# Minibinder mutations against the ribonuclease P protein

The surface covered by this binder on the *Prosthecochloris* ribonuclease P protein component consisted of a hydrophobic patch, formed by beta strands and a neighboring helix, bordered by arginines and lysines. The binder was a helical miniprotein of 76 residues.

Target sequence: MDDGQPGCCLQKRDILRGRTAVSRLFAEGRSVRSGRVRLVFLERDASVADAGSSPVRAMFVVSKRNVASAVTRNRLKRLMREAYRLERTEVREYSLPGKAGLLDLAFIYAGKKPANISLHMVRRDIRSLLEDLSGRIGAG

Starting binder: DEVEEIFRNLPPSTLARILIEMFSDDDDDDEEDEDLVDFLREAAANGSRAGLYRFFQLFFDDEDDKRAFLRFAAAQ

Structure prediction before any mutation:
Amino acid sequence: MDDGQPGCCLQKRDILRGRTAVSRLFAEGRSVRSGRVRLVFLERDASVADAGSSPVRAMFVVSKRNVASAVTRNRLKRLMREAYRLERTEVREYSLPGKAGLLDLAFIYAGKKPANISLHMVRRDIRSLLEDLSGRIGAG
Amino acid sequence: DEVEEIFRNLPPSTLARILIEMFSDDDDDDEEDEDLVDFLREAAANGSRAGLYRFFQLFFDDEDDKRAFLRFAAAQ
């Protein structure tokens, strides 16, 4: 899925990976919640930009405490990735500040075990989080 | 705060082990979870109790749930 086309698919460079980056996000990031999903985010100055990384990177987290079944956790992670992919296009163009900064994100499922999980449910929560995020980083 | 007091009295290694169990799964080979586990191990090795507490709070919204989890952890 690495075709280089913007906005249609998540690529490896769009996924937040790496011990240092993840540690910094959870040690220093701010968080907001909408519905069943929590977003942890960290703005980084363009002066510390990593070569080859997308300016906005995201990771997706579902714990055993929230969802005991590994099959269900994996499905929920896939739904969150797809929801983010679909919703990021509408927000990314309007949400980034005028400065060339880096943004690291973690989407954490924080709800109870869902009886029926759907892409629509997850998209609503992630869209709301991205709108909230846009207001927070745009206000600065 | 009762939750914060219980958390403060647990060793960082115990806190990290219990938090890591939230993401450890022999049937799930998720690379992103590996980065989380590495973060938790590093925080424990550095004695970063504040970092572990902050991470714990991201997954719990209910004070009763926090208390129950920490009491379980303290009993281990």
């Amino acid at each position: 899925m690495d075709d280089g086309q913007p906005g249609c698919c998540l690529q490896k460079r769009d996924i937040l990976r790496g011990r240092t980056a993840v540690s910094r996000l959870f040690a220093e990031g701010r968080s907001v919640r909408s519905g069943r999903v929590r977003l942890v985010f960290l703005e980084r100055d363009a002066s510390v930009a990593d070569a080859g990384s997308s300016p906005v990177r995201a990771m997706f987290v579902v714990s055993k405490r929230n969802v005991a079944s590994a099959v269900t956790r994996n499905r929920l992670k896939r739904l969150m990735r797809e929801a983010y992919r679909l919703e990021r296009t509408e927000v990314r163009e309007y949400s980034l500040p005028g400065k060339a900064g880096l943004l690291d994100l973690a989407f954490i499922y924080a709800g109870k075990k869902p009886a029926n999980i759907s892409l629509h449910m997850v998209r609503r929560d992630i869209r709301s989080l991205l709108e909230d995020l846009s207001g927070r980083i745009g206000a600065g | 705060d009762e939750v914060e007091e219980i958390f403060r009295n647990l060793p960082p290694s115990t806190l990290a082990r219990i938090l890591i169990e939230m993401f450890s799964d022999d049937d799930d080979d998720d690379e992103e979870d590996e980065d989380l586990v590495d973060f938790l191990r590093e925080a424990a090795a550095n004695g970063s109790r504040a970092g572990l507490y902050r991470f714990f709070q991201l997954f719990f919204d209910d004070e009763d749930d926090k208390r129950a989890f920490l009491r379980f952890a303290a009993a281990q």

All structures and binding effects described here came from computational prediction, not from experiments. Each mutant was made from and compared with the template, meaning the best design up to that point. Mutations always refer to the binder, and target residues are labeled as such.

## Helices 3 and 4 and the adjoining loop

According to the model, D38W/F55W likely diminished binding. Position 38 in helix 3 still lay against target R19, and position 55 in helix 4 against target F26. The larger rings found no new partners, and the contacts did not clearly explain the decline.

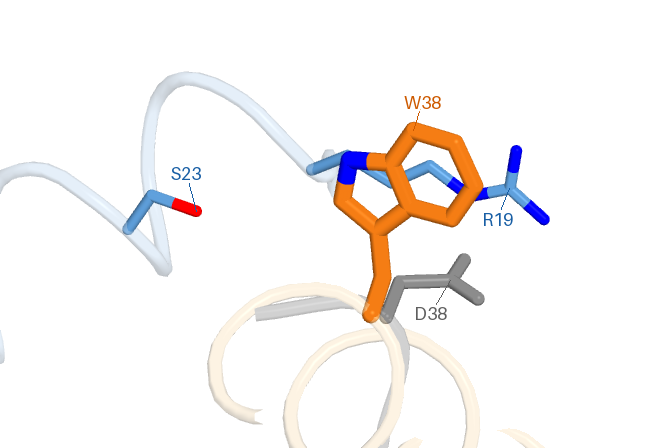
D38W near target R19 and S23, with the old side chain gray, the new one orange and target residues blue. These views use one predicted model apiece and draw its polar contacts as dashes; the text counts only contacts that most of the models share.

D35N/L58H was predicted to make the binder stick less tightly. In helix 3, N35 gave up the aspartate's salt bridge to target R17 and hydrogen bond to the target G18 backbone. In helix 4, H58 gained a hydrogen bond to the target F26 backbone but lost the leucine's packing against target R38 and I108. Either mutation could have been responsible.

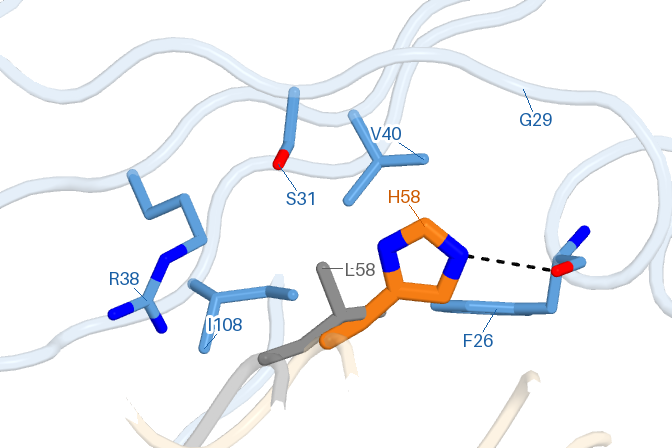
L58H among target F26, R38, V40 and I108.

For D38W/L58D versus the template, the predicted advantage went to the template. W38 stayed against target R19. D58 hydrogen-bonded to target S31 and still touched target V40, but left target F26, R38 and I108. A carboxylate probably suited this largely nonpolar site poorly, although W38 may have shared the blame.

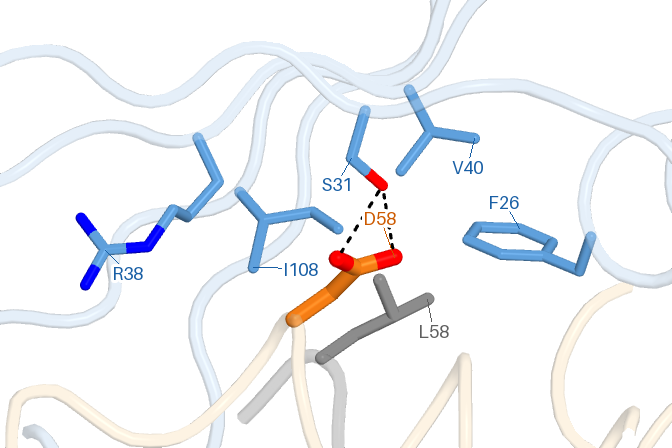
L58D with target F26, S31, V40 and I108.

F55A/D61A was modeled as a weaker binder than the template. A55 no longer reached target F26. In the loop after helix 4, A61 traded salt bridges with target R33 and R38 for a backbone hydrogen bond to the former. Aromatic packing and charge pairing disappeared together, so their costs could not be separated.

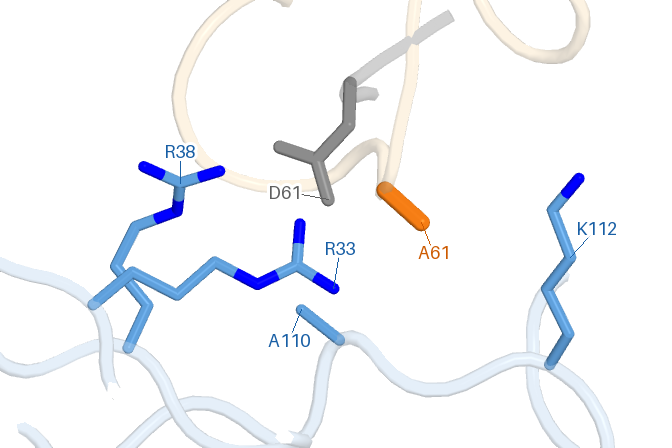
D61A beside target R33 and R38.

The computed effect of D35E/E42I on binding was neutral. E35 kept the hydrogen bond to target G18 and the contact with target V22, though not the salt bridge to target R17. Further along helix 3, I42 rested on target R19, which the glutamate had only grazed.

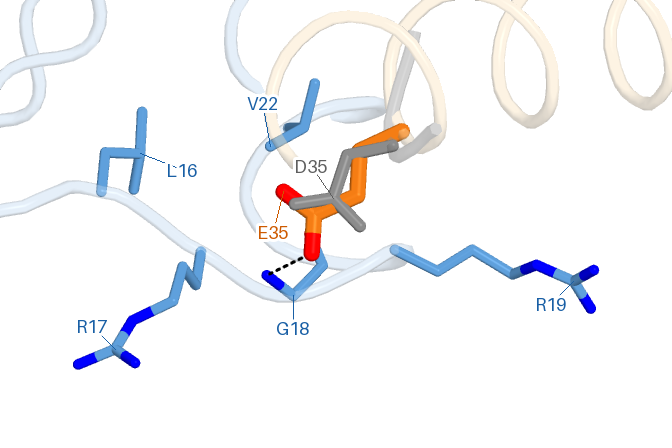
D35E beside target R17, G18 and V22.

The predicted binding of D38T/L58Y was judged equivalent to the template's. T38 maintained contact with target R19, while Y58 preserved all the leucine's partners and added target S31. Unlike histidine and aspartate, tyrosine still reached target I108, suggesting that broad hydrophobic coverage mattered here.

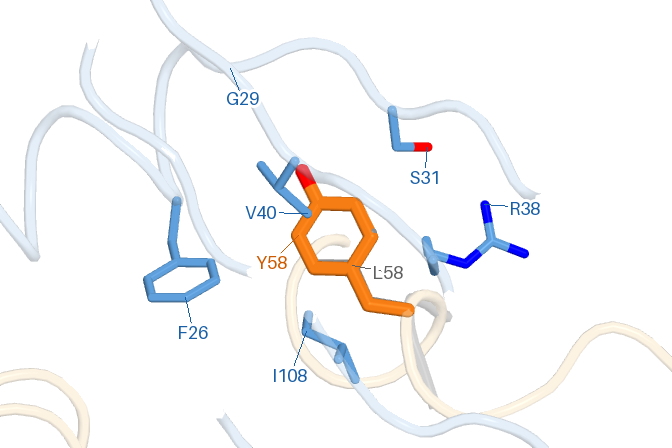
L58Y among target F26, S31, R38, V40 and I108.

## The target's strands and their basic border

From what the model said, D28E/F59L likely had no effect on binding. In the acidic loop before helix 3, E28 turned a marginal contact with target N74 into a hydrogen bond. In helix 4, L59 lost the phenylalanine's close fit against target V61, S63 and I108. Either the ring was dispensable or the changes offset each other.

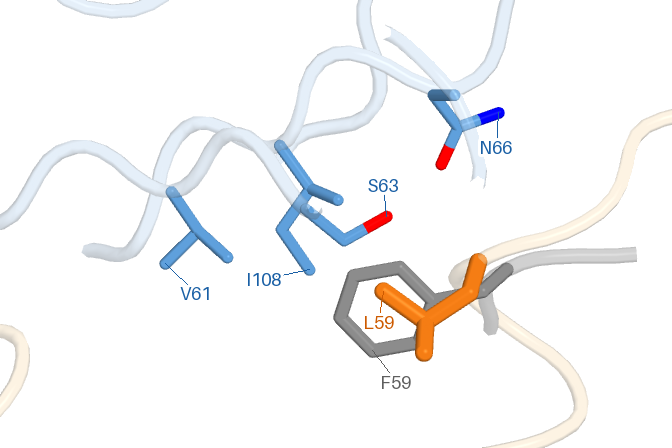
F59L near target V61, S63, N66 and I108.

D25E/E42Y was expected to leave the binder sticking much as before. Loop residue E25 lost the salt bridge to target R73 and only brushed target K64, while Y42 leaned on target R19. As with isoleucine, added packing at position 42 came with no net gain.

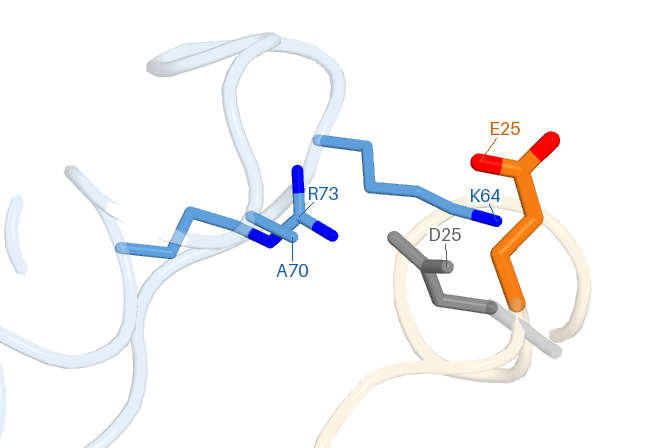
D25E near target K64, A70 and R73.

Between E32W/D65Q and the template, the predicted advantage lay heavily with the template. In helix 3, E32 had touched target I15 and M59, hydrogen-bonded to the target F60 backbone and paired with target R81, whereas W32 merely lay against target F60. In helix 5, Q65 lost the salt bridge to target R65. A bulky ring in a site suited to a carboxylate was a plausible cause, though it was not tested alone.

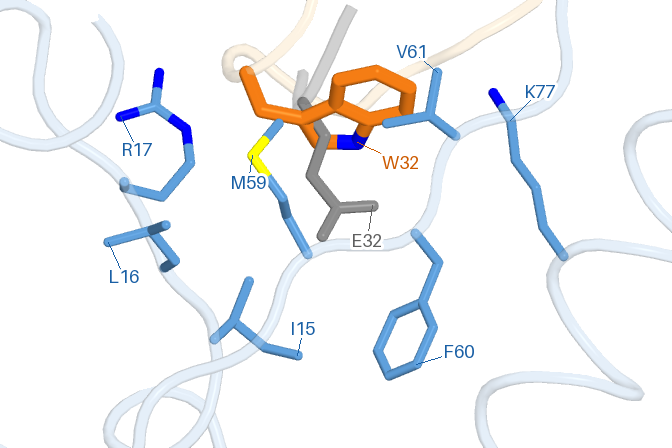
E32W among target I15, M59, F60 and K77.

F23D/L36V was a far weaker binder in the model. F23 in helix 2 had covered target V61 and S63, and L36 in helix 3 had nestled against target F26, M59 and V61. Both replacements made only glancing contact, so the pair probably stripped too much cover from the hydrophobic patch.

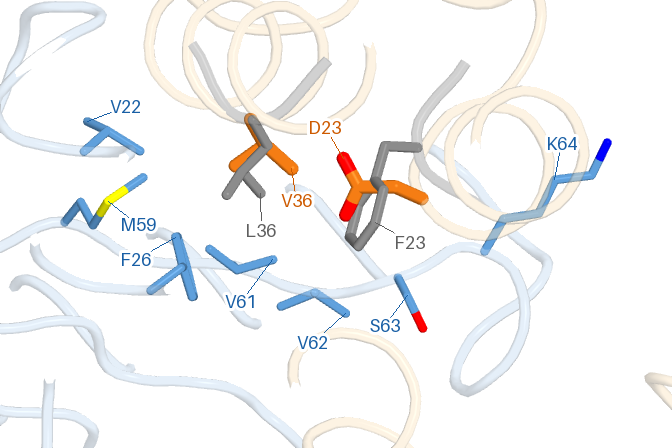
L36V and F23D with target F26, M59, V61 and S63.

The predicted effect of E32D/D35W was neutral. D32 retained only its contact with target M59. W35 gave up the aspartate's polar bonds but spread across target R17, G18, R19 and V22. That packing may have compensated, or the earlier E32W mutant may have suffered more from bulk than from lost bonds.

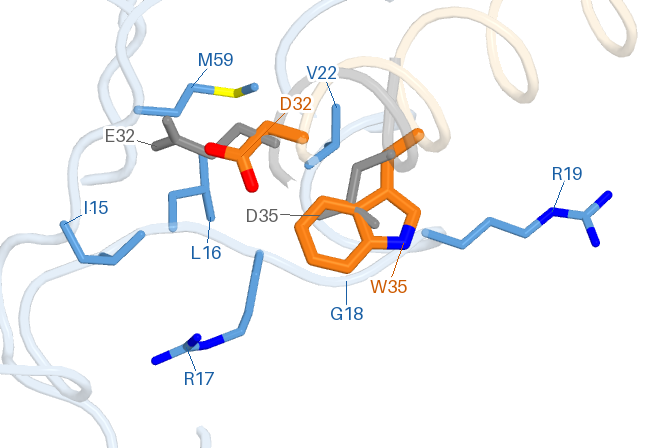
D35W and E32D with target R17, G18, R19, V22 and M59.

D25G/D65R was judged about equal to the template in computed binding. G25 let go of target K64 and R73. The new arginine lost the salt bridge to target R65 but hydrogen-bonded to the target A110 backbone and touched target K112. Neither aspartate appeared indispensable in this combination.

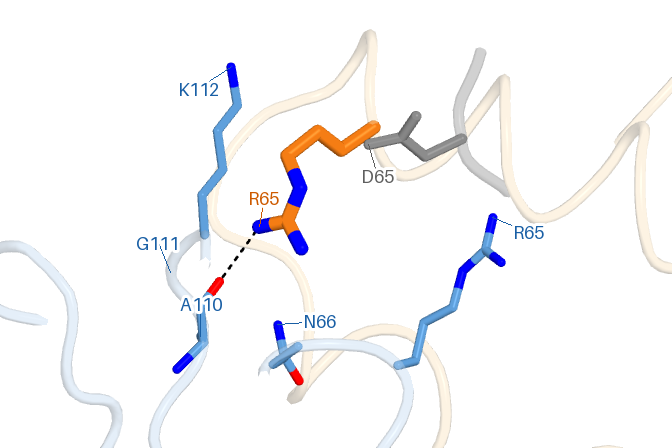
D65R near target R65, A110 and K112.

## Helices 2 and 3 and their neighbors

The model indicated that E21Q/D38E likely left binding unchanged. Position 21 in helix 2 skimmed target K64 with either side chain. E38 added a salt bridge to its existing contact with target R19, perhaps worth little because water competes for surface charges.

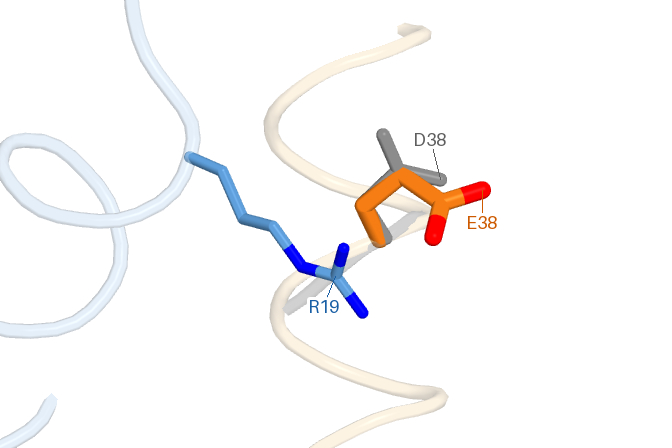
D38E beside target R19.

D33E/F39L was predicted to leave the binder holding about as tightly as before. Both helix 3 positions kept their roles: E33 still paired with target K77, and L39 still met target S23 and F26 while adding target V22. An aromatic ring seemed unnecessary at position 39.

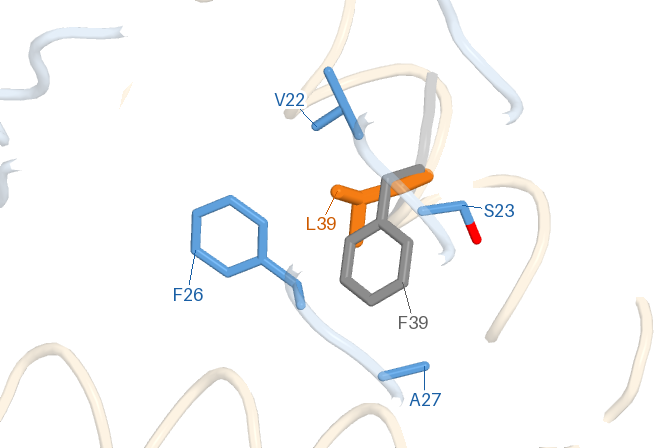
F39L with target V22, S23, F26 and A27.

For F23L/E42D versus the template, the predicted advantage went to the mutant, which became the new template. L23 exchanged packing against target V61 and S63 for a backbone-to-backbone hydrogen bond with target K64, and binder M22 gained a similar bond with target R65. D42 formed a salt bridge with target R19, which E42 had scarcely reached. The backbone pairing, the salt bridge or both could have helped. Losing the F23 ring was therefore unlikely to explain the F23D/L36V result by itself.

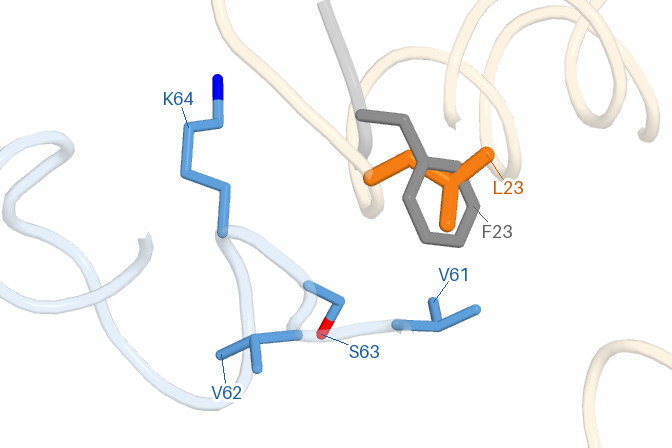
F23L alongside target V61, V62, S63 and K64.

Built on that template, D33L/G51L was modeled as a stronger binder and was carried forward in turn. L33 surrendered the salt bridge to target K77 and only grazed target V61, but binder E32 took over the lysine. In helix 4, L51 reached target A27, where glycine had made no lasting contact. The added nonpolar contact and leucine's greater helix propensity were plausible contributors, but neither mutation was isolated.

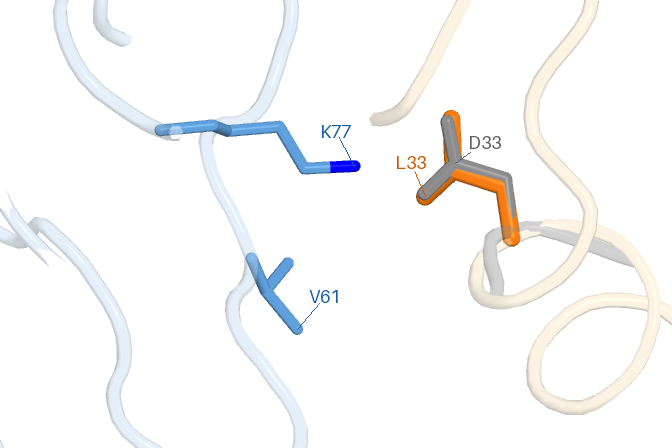
D33L near target V61 and K77.

The computed effect of D28E/A68T on binding was neutral, and the pair was not kept. In this template D28 already formed a salt bridge with target R73, which E28 reproduced. Position 68 in helix 5 made no stable contact with either side chain.

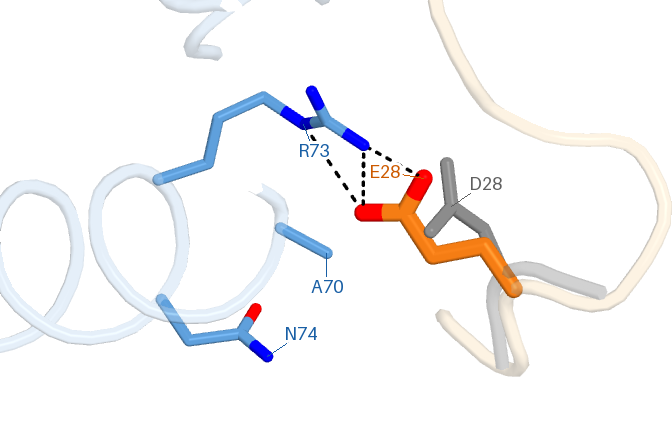
D28E near target A70, R73 and N74.

## The whole interface

The best design carried F23L/D33L/E42D/G51L and was predicted to bind far better than the starting binder, with a confidently modeled interface.

Final binder: DEVEEIFRNLPPSTLARILIEMLSDDDDDDEELEDLVDFLRDAAANGSRALLYRFFQLFFDDEDDKRAFLRFAAAQ

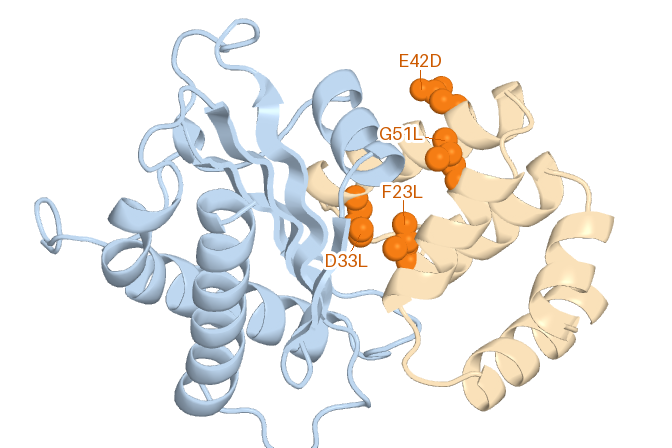
The final complex, with the target pale blue, the binder pale orange and side chains that differ from the start shown as orange spheres.

The predictions favored a hydrophobic center, with binder L36, F39, F55, L58 and F59 covering the patch around target F26, V40, M59, V61 and I108. Leucine was tolerated at 39 and 59, and tyrosine at 58. Leucines at 33 and 51 were favored as a pair, as was L23 together with D42, which came with added backbone pairing along target K64 and R65.

Around that center, the favored design set acids against the basic border: E31 and D35 with target R17, E32 with target K77 and R81, D42 with target R19, and D61 with target R33. Salt bridges were not equally valuable, since those from positions 25, 33, 35 and 65 could be lost in some combinations without a predicted penalty.

The predictions argued most strongly against tryptophan at 32 combined with D65Q, and against a charge at 23 combined with a shorter side chain at 36. They also disfavored mutants with histidine or aspartate at 58, tryptophans at 38 and 55, or alanines at 55 and 61. Because every mutant carried two mutations, each preference at a single position remained an inference.